Mutating a minibinder against a GntR C-terminal domain

The starting design was an 88-residue minibinder that lay against a largely helical surface of its target, a GntR C-terminal domain-containing protein from Pseudomonadota. All structures and binding effects here were predicted by a model, and experiments might show something different.

Target sequence: MELTKRFSDRELEQIVEEATIYMCACPGQVAAQLRSLRELFRYQLQCEVEPGNDLAVHRAIADATARAHVVMEACMEEVLAIEGWDRKTLQMPEGLRRKRSDLLAAED

Starting design: SRLERRKRLAEVQRELYHILEELVEAAEAKTGRAWYYSLDVHFDENGDLAAIIVTVEKHKGPTYTVTESDADEALRRVLELAREILSQ

The predicted pose of the binder on its target:
């Protein structure tokens, strides 16, 4: 069983970096949750292959995690679109980027 | 500047992900058990860094936690933790 990934780990990394630099918390929050879901999924799959584990519980969690991951990736696409990020470069709109750069540079 | 602190934080986040991904791969190769990590970054109401929280966990084993409010210190401590885990 594997997660389908619409955003690669590298793309999530880029989203988090952009969000961190320019204080755009929402896309960064969604990206962090996507990474957490990927780790939970991996944990549950490892539990499934170990002797003595309750297979039904681990399968239930892994399946729910995969469905939540699909939902949250769709959320990421929507949030990026709403905030005007370029889907290919994973950068916020240039005008907003520049405004935030100037604001952050001036706040010392 | 605040911009420079944000850029440094983003650099540290990228470096931490790289270190943690390499650490769990190497730790798994060494111990024969799966390892996991998490990296959480929290900001205060002013948008300044409040906490970086890193966990590293051996499957059904111990969990190690680094909590720092400074990006460079978090990086230093996670590097130290990685060395300690791989020296076991």
């Amino acid at each position: 069983m594997e997660l389908t990934k619409r955003f690669s780990d590298r793309e999530l990394e880029q989203i988090v970096e952009e969000a961190t630099i320019y204080m755009c918390a929402c896309p960064g929050q969604v990206a962090a949750q996507l990474r957490s879901l990927r780790e939970l999924f991996r944990y549950q799959l490892q539990c499934e292959v170990e002797p003595g584990n309750d297979l039904a519980v681990h399968r239930a969690i892994a399946d729910a995690t995969a469905r939540a991951h699909v939902v949250m990736e769709a959320c990421m696409e929507e949030v990026l679109a709403i905030e005007g990020w370029d889907r290919k470069t994973l950068q916020m709109p240039e005008g907003l980027r520049r405004k935030r750069s100037d604001l952050l540079a001036a706040e010392d | 500047s605040r911009l420079e602190r944000r850029k440094r934080l983003a650099e540290v986040q990228r470096e931490l992900y790289h270190i943690l991904e390499e650490l769990v791969e190497a730790a798994e190769a060494k111990t024969g058990r799966a390892w996991y990590y998490s990296l959480d970054v929290h900001f205060d109401e002013n948008g300044d860094l409040a906490a970086i929280i890193v966990t590293v966990e051996k499957h059904k084993g111990p969990t190690y936690t680094v909590t720092e409010s400074d990006a460079d210190e978090a990086l230093r401590r996670v590097l130290e933790l990685a060395r300690e885990i791989l020296s076991q």

The binder's N-terminus met the target's C-terminal end around Leu104, and its first helix ran past target Met23, Ile21, Thr20 and Glu17 toward Arg35 and Arg42. Its first strand and two loops covered the target from Arg35 to Asn53. Each new design was made by mutating the best binder so far, called the template.

1. The first design combined E21D and E57I. Binder Glu21, in the first helix, formed a salt bridge with target Arg35, while binder Glu57, in the second strand, only grazed target Tyr43. In terms of predicted binding, the pair made the binder superior to the template, and both mutations were kept. The shorter Asp21 retained the bridge but lay near the like charge of target Glu13, and Ile57 had no lasting target contact. These contacts did not explain the gain.

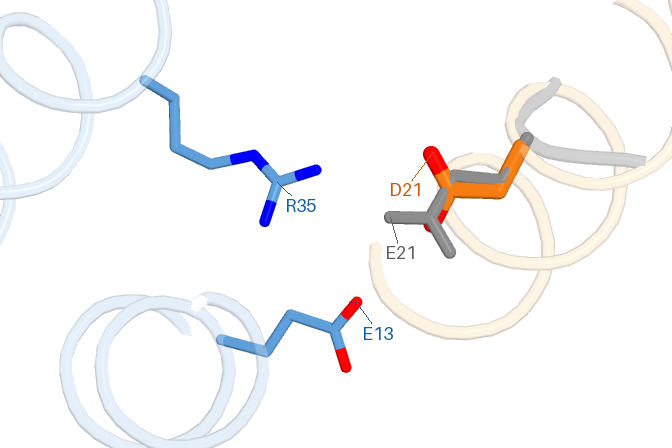
E21D is shown with target Glu13 and Arg35, with the old side chain gray, the new one orange and target residues blue. These views use one predicted model apiece and draw its polar contacts as dashes; a bond that most other predictions lack is treated as absent in the text.

2. T65V replaced a third-strand threonine that made no regular contact with the target. One would expect this variant to bind far more tightly than the template, and it became the new template. Val65 also stayed off the interface, although binder Glu28 gained contacts with target Arg42 and Gln46 and some others were lost. Valine suits strands, so the benefit may have come indirectly through the binder's fold.

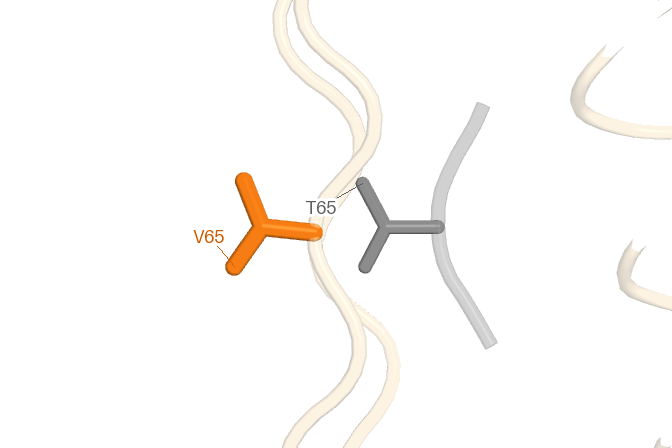
T65V is shown with no target residue close enough to draw.

3. R14G removed a first-helix side chain that rested against target Glu13 and formed a salt bridge with target Glu17. With this mutation, affinity was predicted to decrease sharply, and the template stood. Gly14 lost both partners. Giving up a positive charge beside an acidic patch probably hurt, and glycine may also have loosened the helix.

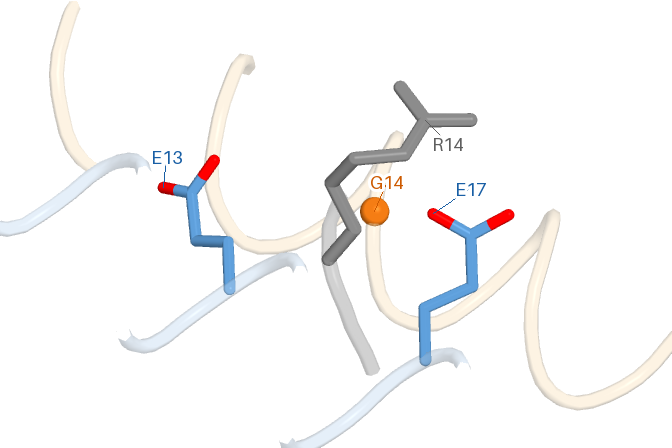
R14G is shown with target Glu13 and Glu17.

4. K7I changed a first-helix lysine that leaned on target Ile21. The variant's computed affinity stayed about level with the template's, and it was not adopted. Ile7 touched the same residue, suggesting that a hydrocarbon side chain could stand in for the lysine's aliphatic stem.

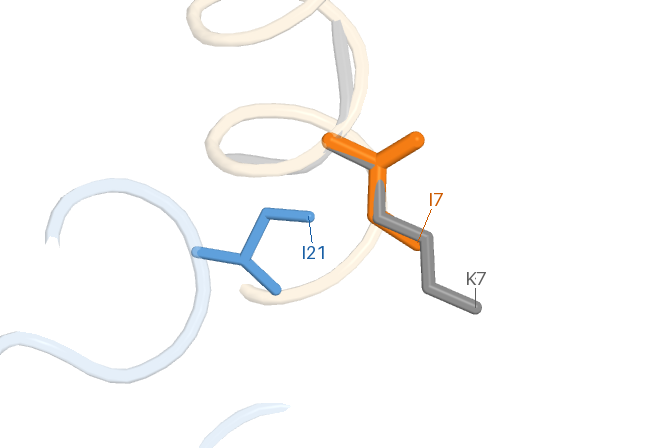
K7I is shown with target Ile21.

5. Y17D and Y36M came together. Binder Tyr17, in the first helix, lay against target Arg35, and binder Tyr36, in the first strand, against target Glu39, Leu40 and Tyr43. In modelled binding, the pair left the binder roughly on par with the template, which was retained. Asp17 formed a salt bridge with target Arg35 as binder Asp21 lost its own, and Met36 still reached target Glu39 and Tyr43. One bridge may simply have replaced another.

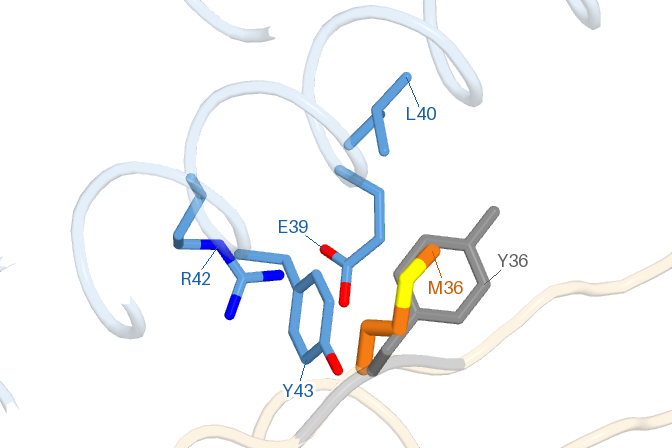
Y36M is shown with target Glu39, Leu40, Arg42 and Tyr43.

6. R6Y replaced a first-helix arginine that hydrogen-bonded to the backbone of target Thr20 and touched target Ile21 and Met23. One would expect this variant to bind far more weakly than the template, so it was dropped. Tyr6 kept the nonpolar contacts and added target Leu104, but the hydrogen bond disappeared. Extra packing apparently could not replace that polar anchor.

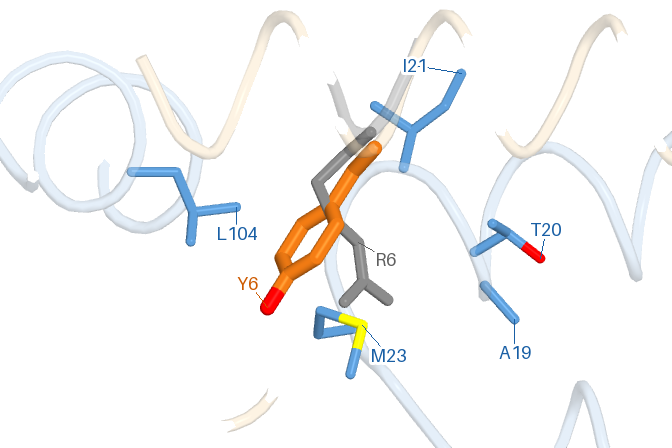
R6Y is shown with target Ala19, Thr20, Ile21, Met23 and Leu104.

7. R33E reversed the charge of a binder loop residue that formed a salt bridge with target Glu50. With this reversal, predicted affinity decreased greatly, and the template was unchanged. Glu33 now set one negative charge beside another, so attraction had probably turned into repulsion.

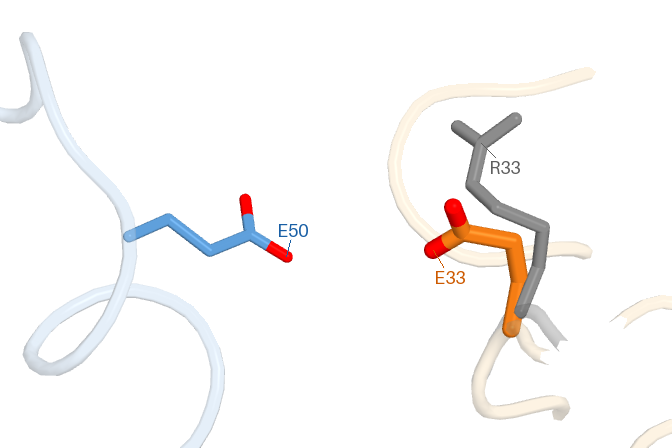
R33E is shown with target Glu50, with the old binder laid onto the new pose.

8. R2H and R6H altered the start of the first helix. Binder Arg2 touched target Met23, Leu104 and Glu107, with backbone hydrogen bonds to the latter two and a salt bridge to Glu107, while binder Arg6 held the backbone of target Thr20. The variant's computed affinity sank far below the template's, and it was discarded. His2 hydrogen-bonded to target Glu107 but lost the salt bridge, and His6 lost the bond to target Thr20. Histidine was probably too short and too weakly charged, although the cost could not be divided between the mutations.

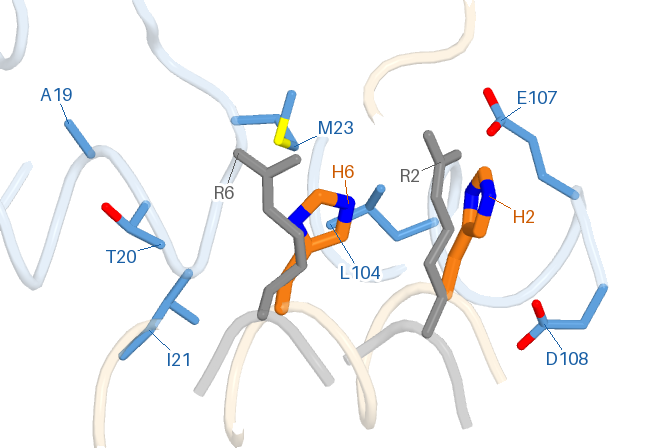
R2H and R6H are shown with target residues including Thr20, Met23, Leu104 and Glu107.

9. H59R changed a loop histidine that sat against target Tyr43 and Cys47 and hydrogen-bonded to target Glu50. For predicted binding, it left the binder about on par with the template and was not kept. Arg59 preserved the packing but bonded instead to target Asn53, which binder Lys60 released. This looked like an even exchange of polar partners.

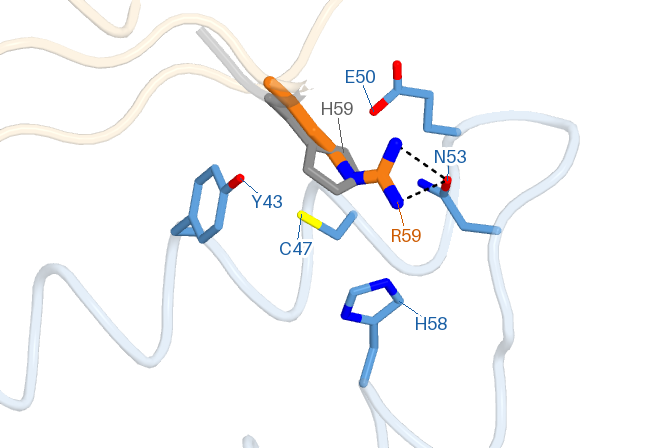
H59R is shown with target Tyr43, Cys47, Glu50, Asn53 and His58.

10. R33K put lysine in place of the loop arginine paired with target Glu50. One would expect this variant to bind about as tightly as the template, which stayed in place. Lys33 lay against the glutamate and maintained the salt bridge. Taken with R33E, this suggested that positive charge mattered here more than side-chain shape.

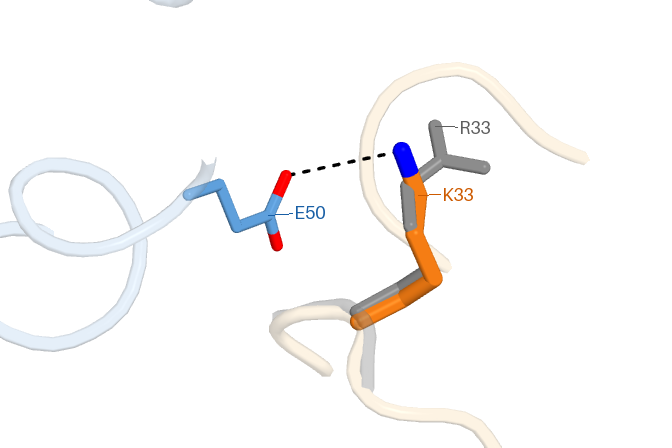
R33K is shown with target Glu50.

11. L3F and Y17E both fell in the first helix. Binder Leu3 nestled against target Leu104 and Ala105, with a backbone hydrogen bond to the former, and binder Tyr17 touched target Arg35. With these mutations, affinity was predicted to decrease, and neither was kept. Phe3 reached target Ile21 and Tyr22 but lost target Ala105 and the backbone bond, while Glu17 formed a salt bridge with target Arg35. The bulky ring may have displaced the binder's N-terminus, though neither mutation was tested alone.

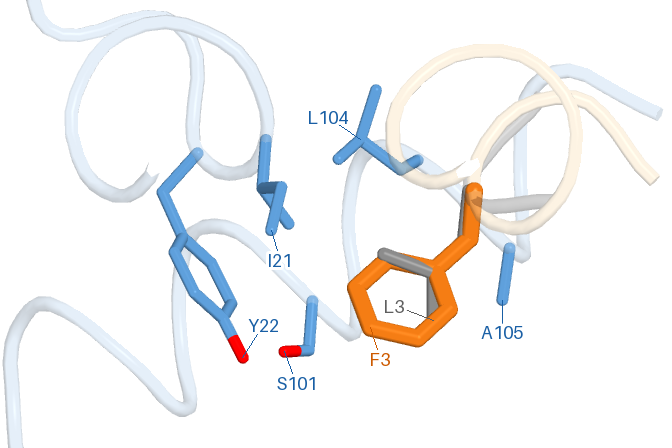
L3F is shown with target Ile21, Tyr22, Ser101, Leu104 and Ala105.

12. K7N was paired with A34W. Binder Lys7 touched target Ile21, while binder Ala34, in a loop, fitted against target Tyr43, Gln46 and Cys47 and bonded through its backbone to target Glu50. The variant's modelled affinity sank below the template's, and it was set aside. Asn7 still met target Ile21, and Trp34 added a hydrogen bond to the backbone of target Gln46, but binder Ala10, Gln13 and Glu28 each lost some packing. The tryptophan may have nudged the helix away, or asparagine may have destabilized it.

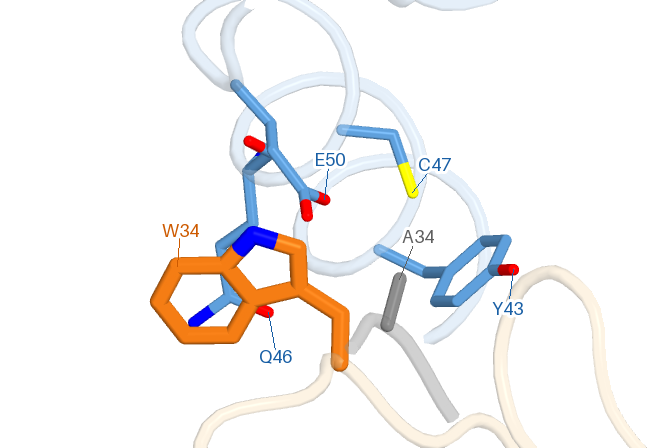
A34W is shown with target Tyr43, Gln46, Cys47 and Glu50.

13. I19T accompanied Y37K. Binder Ile19, in the first helix, had no persistent target contact, while binder Tyr37, in the first strand, touched target Glu39 and bonded to it through its own backbone. In predicted binding, the pair made the binder superior to the template, and both were carried forward. Thr19 remained off the interface, and Lys37 added a salt bridge to target Glu39 despite lying near target Arg42. That bridge was a plausible source of the gain, but a contribution from I19T could not be excluded.

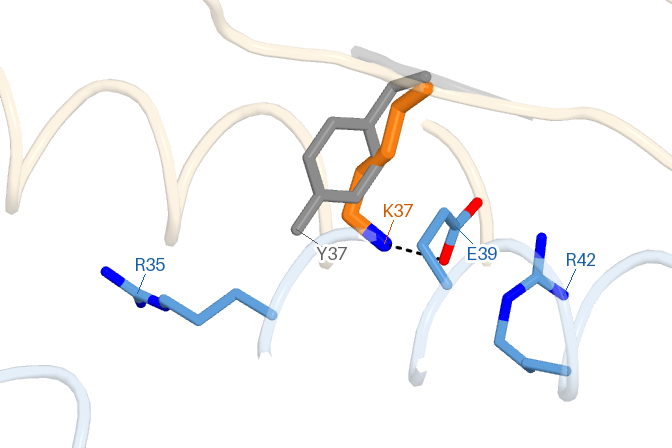
Y37K is shown with target Arg35, Glu39 and Arg42.

14. Q13L was combined with the reversion K37Y. Binder Gln13, in the first helix, hydrogen-bonded to target Thr20, and binder Lys37 paired with target Glu39. One would expect this variant to bind much more weakly than the template, and it was rejected. Leu13 only brushed target Val16 and Thr20, while Tyr37 left target Glu39 for a hydrogen bond to target Arg35. Both lost polar links may have contributed.

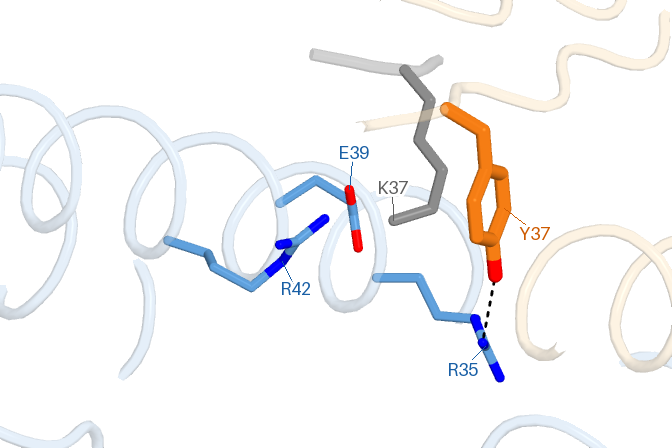
K37Y is shown with target Arg35, Glu39 and Arg42.

15. Y36F came with G47A. Binder Tyr36 rested on target Glu39 and Tyr43, and binder Gly47, in a loop, scarcely reached target Met23. With these mutations, computed affinity more or less stayed put, as did the template. Phe36 added target Leu40, and Ala47 settled against target Met23. The tyrosine hydroxyl seemed dispensable, and the added nonpolar contact brought no evident benefit.

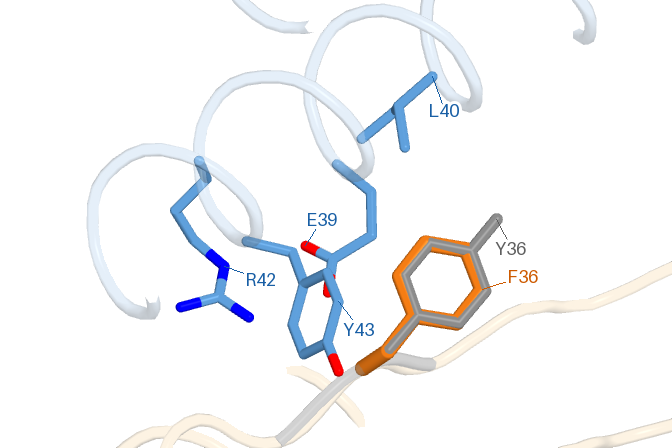
Y36F is shown with target Glu39, Leu40, Arg42 and Tyr43.

16. L3Q and Y36M changed the binder leucine beside target Leu104 and Ala105 and the binder tyrosine beside target Glu39 and Tyr43. The variant's predicted affinity fell below the template's, so it was not kept. Met36 held its neighbors and added target Leu40, but Gln3 touched only target Leu104, and backbone bonds from binder positions 2 and 3 vanished. Since Y36M had appeared in a neutral design earlier, L3Q was the likelier cause, though it was not isolated.

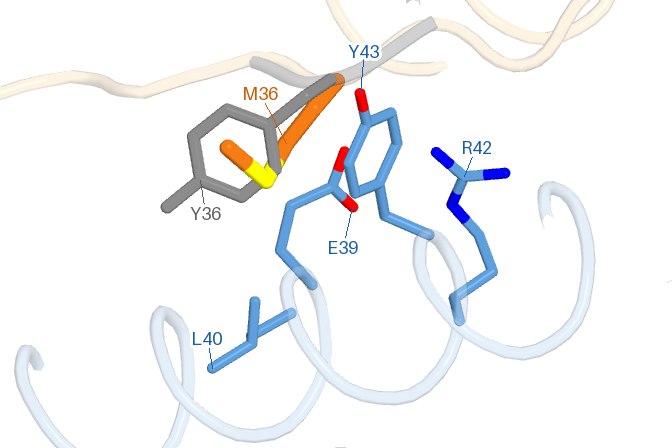
Y36M is shown with target Glu39, Leu40, Arg42 and Tyr43.

17. S1G was paired with A10V. The binder's terminal Ser1 touched target Ala105, and its first-helix Ala10 sat among target Glu17, Thr20 and Ile21. In modelled binding, the pair made the binder inferior to the template, and neither was adopted. Gly1 lost its contact, and although Val10 kept the same neighbors, the hydrogen bond from binder Gln13 to target Thr20 disappeared. A looser terminus or crowding by valine could have been responsible.

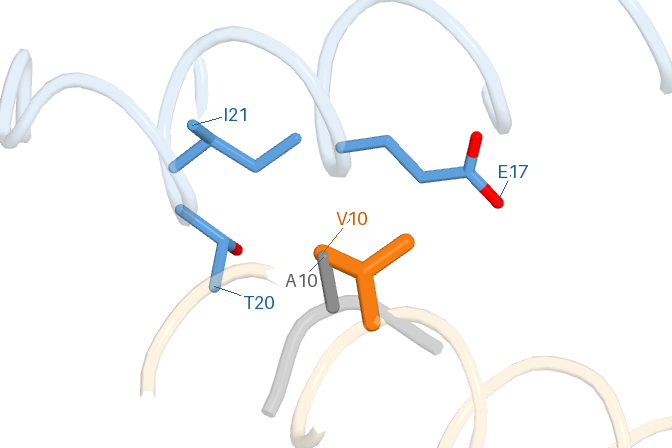
A10V is shown with target Glu17, Thr20 and Ile21.

The best design overall was design 13, carrying I19T, E21D, Y37K, E57I and T65V. It was predicted to bind far better than the starting design, and its interface was modelled with confidence.

Final design: SRLERRKRLAEVQRELYHTLDELVEAAEAKTGRAWYKSLDVHFDENGDLAAIIVTVIKHKGPTYVVTESDADEALRRVLELAREILSQ

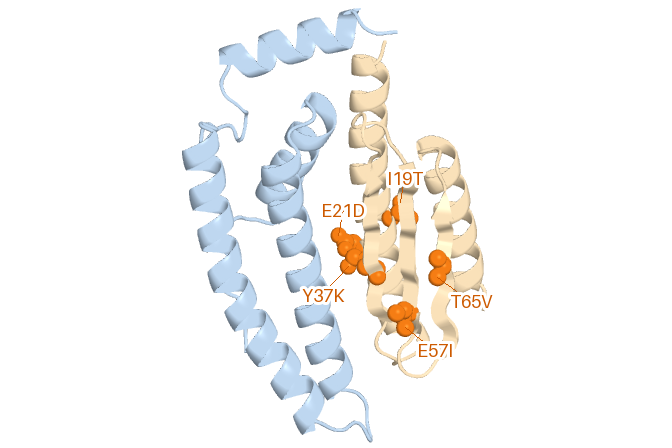
The final complex is shown with the target pale blue, the binder pale orange and side chains that differ from the start as orange spheres.

The predictions favored a binder that met this target's acidic residues with positive charges: binder Arg14 at target Glu17, and arginine or lysine at binder position 33 against target Glu50. Paired mutations suggested the same for binder Arg2 at target Glu107 and binder Lys37 at target Glu39. Hydrogen bonds to target Thr20, from binder Arg6 and probably Gln13, also appeared to carry the interface.

With the caution due to paired mutations, the predictions also favored leucine at binder position 3 and small side chains at 10 and 34. There was more freedom at binder position 7 (lysine or isoleucine), 36 (an aromatic residue or possibly methionine) and 59 (histidine or arginine). Away from the interface, valine at position 65 brought a large predicted gain. The changes to avoid were removing or reversing the positive charges facing target glutamates and trading polar anchors for hydrophobic bulk.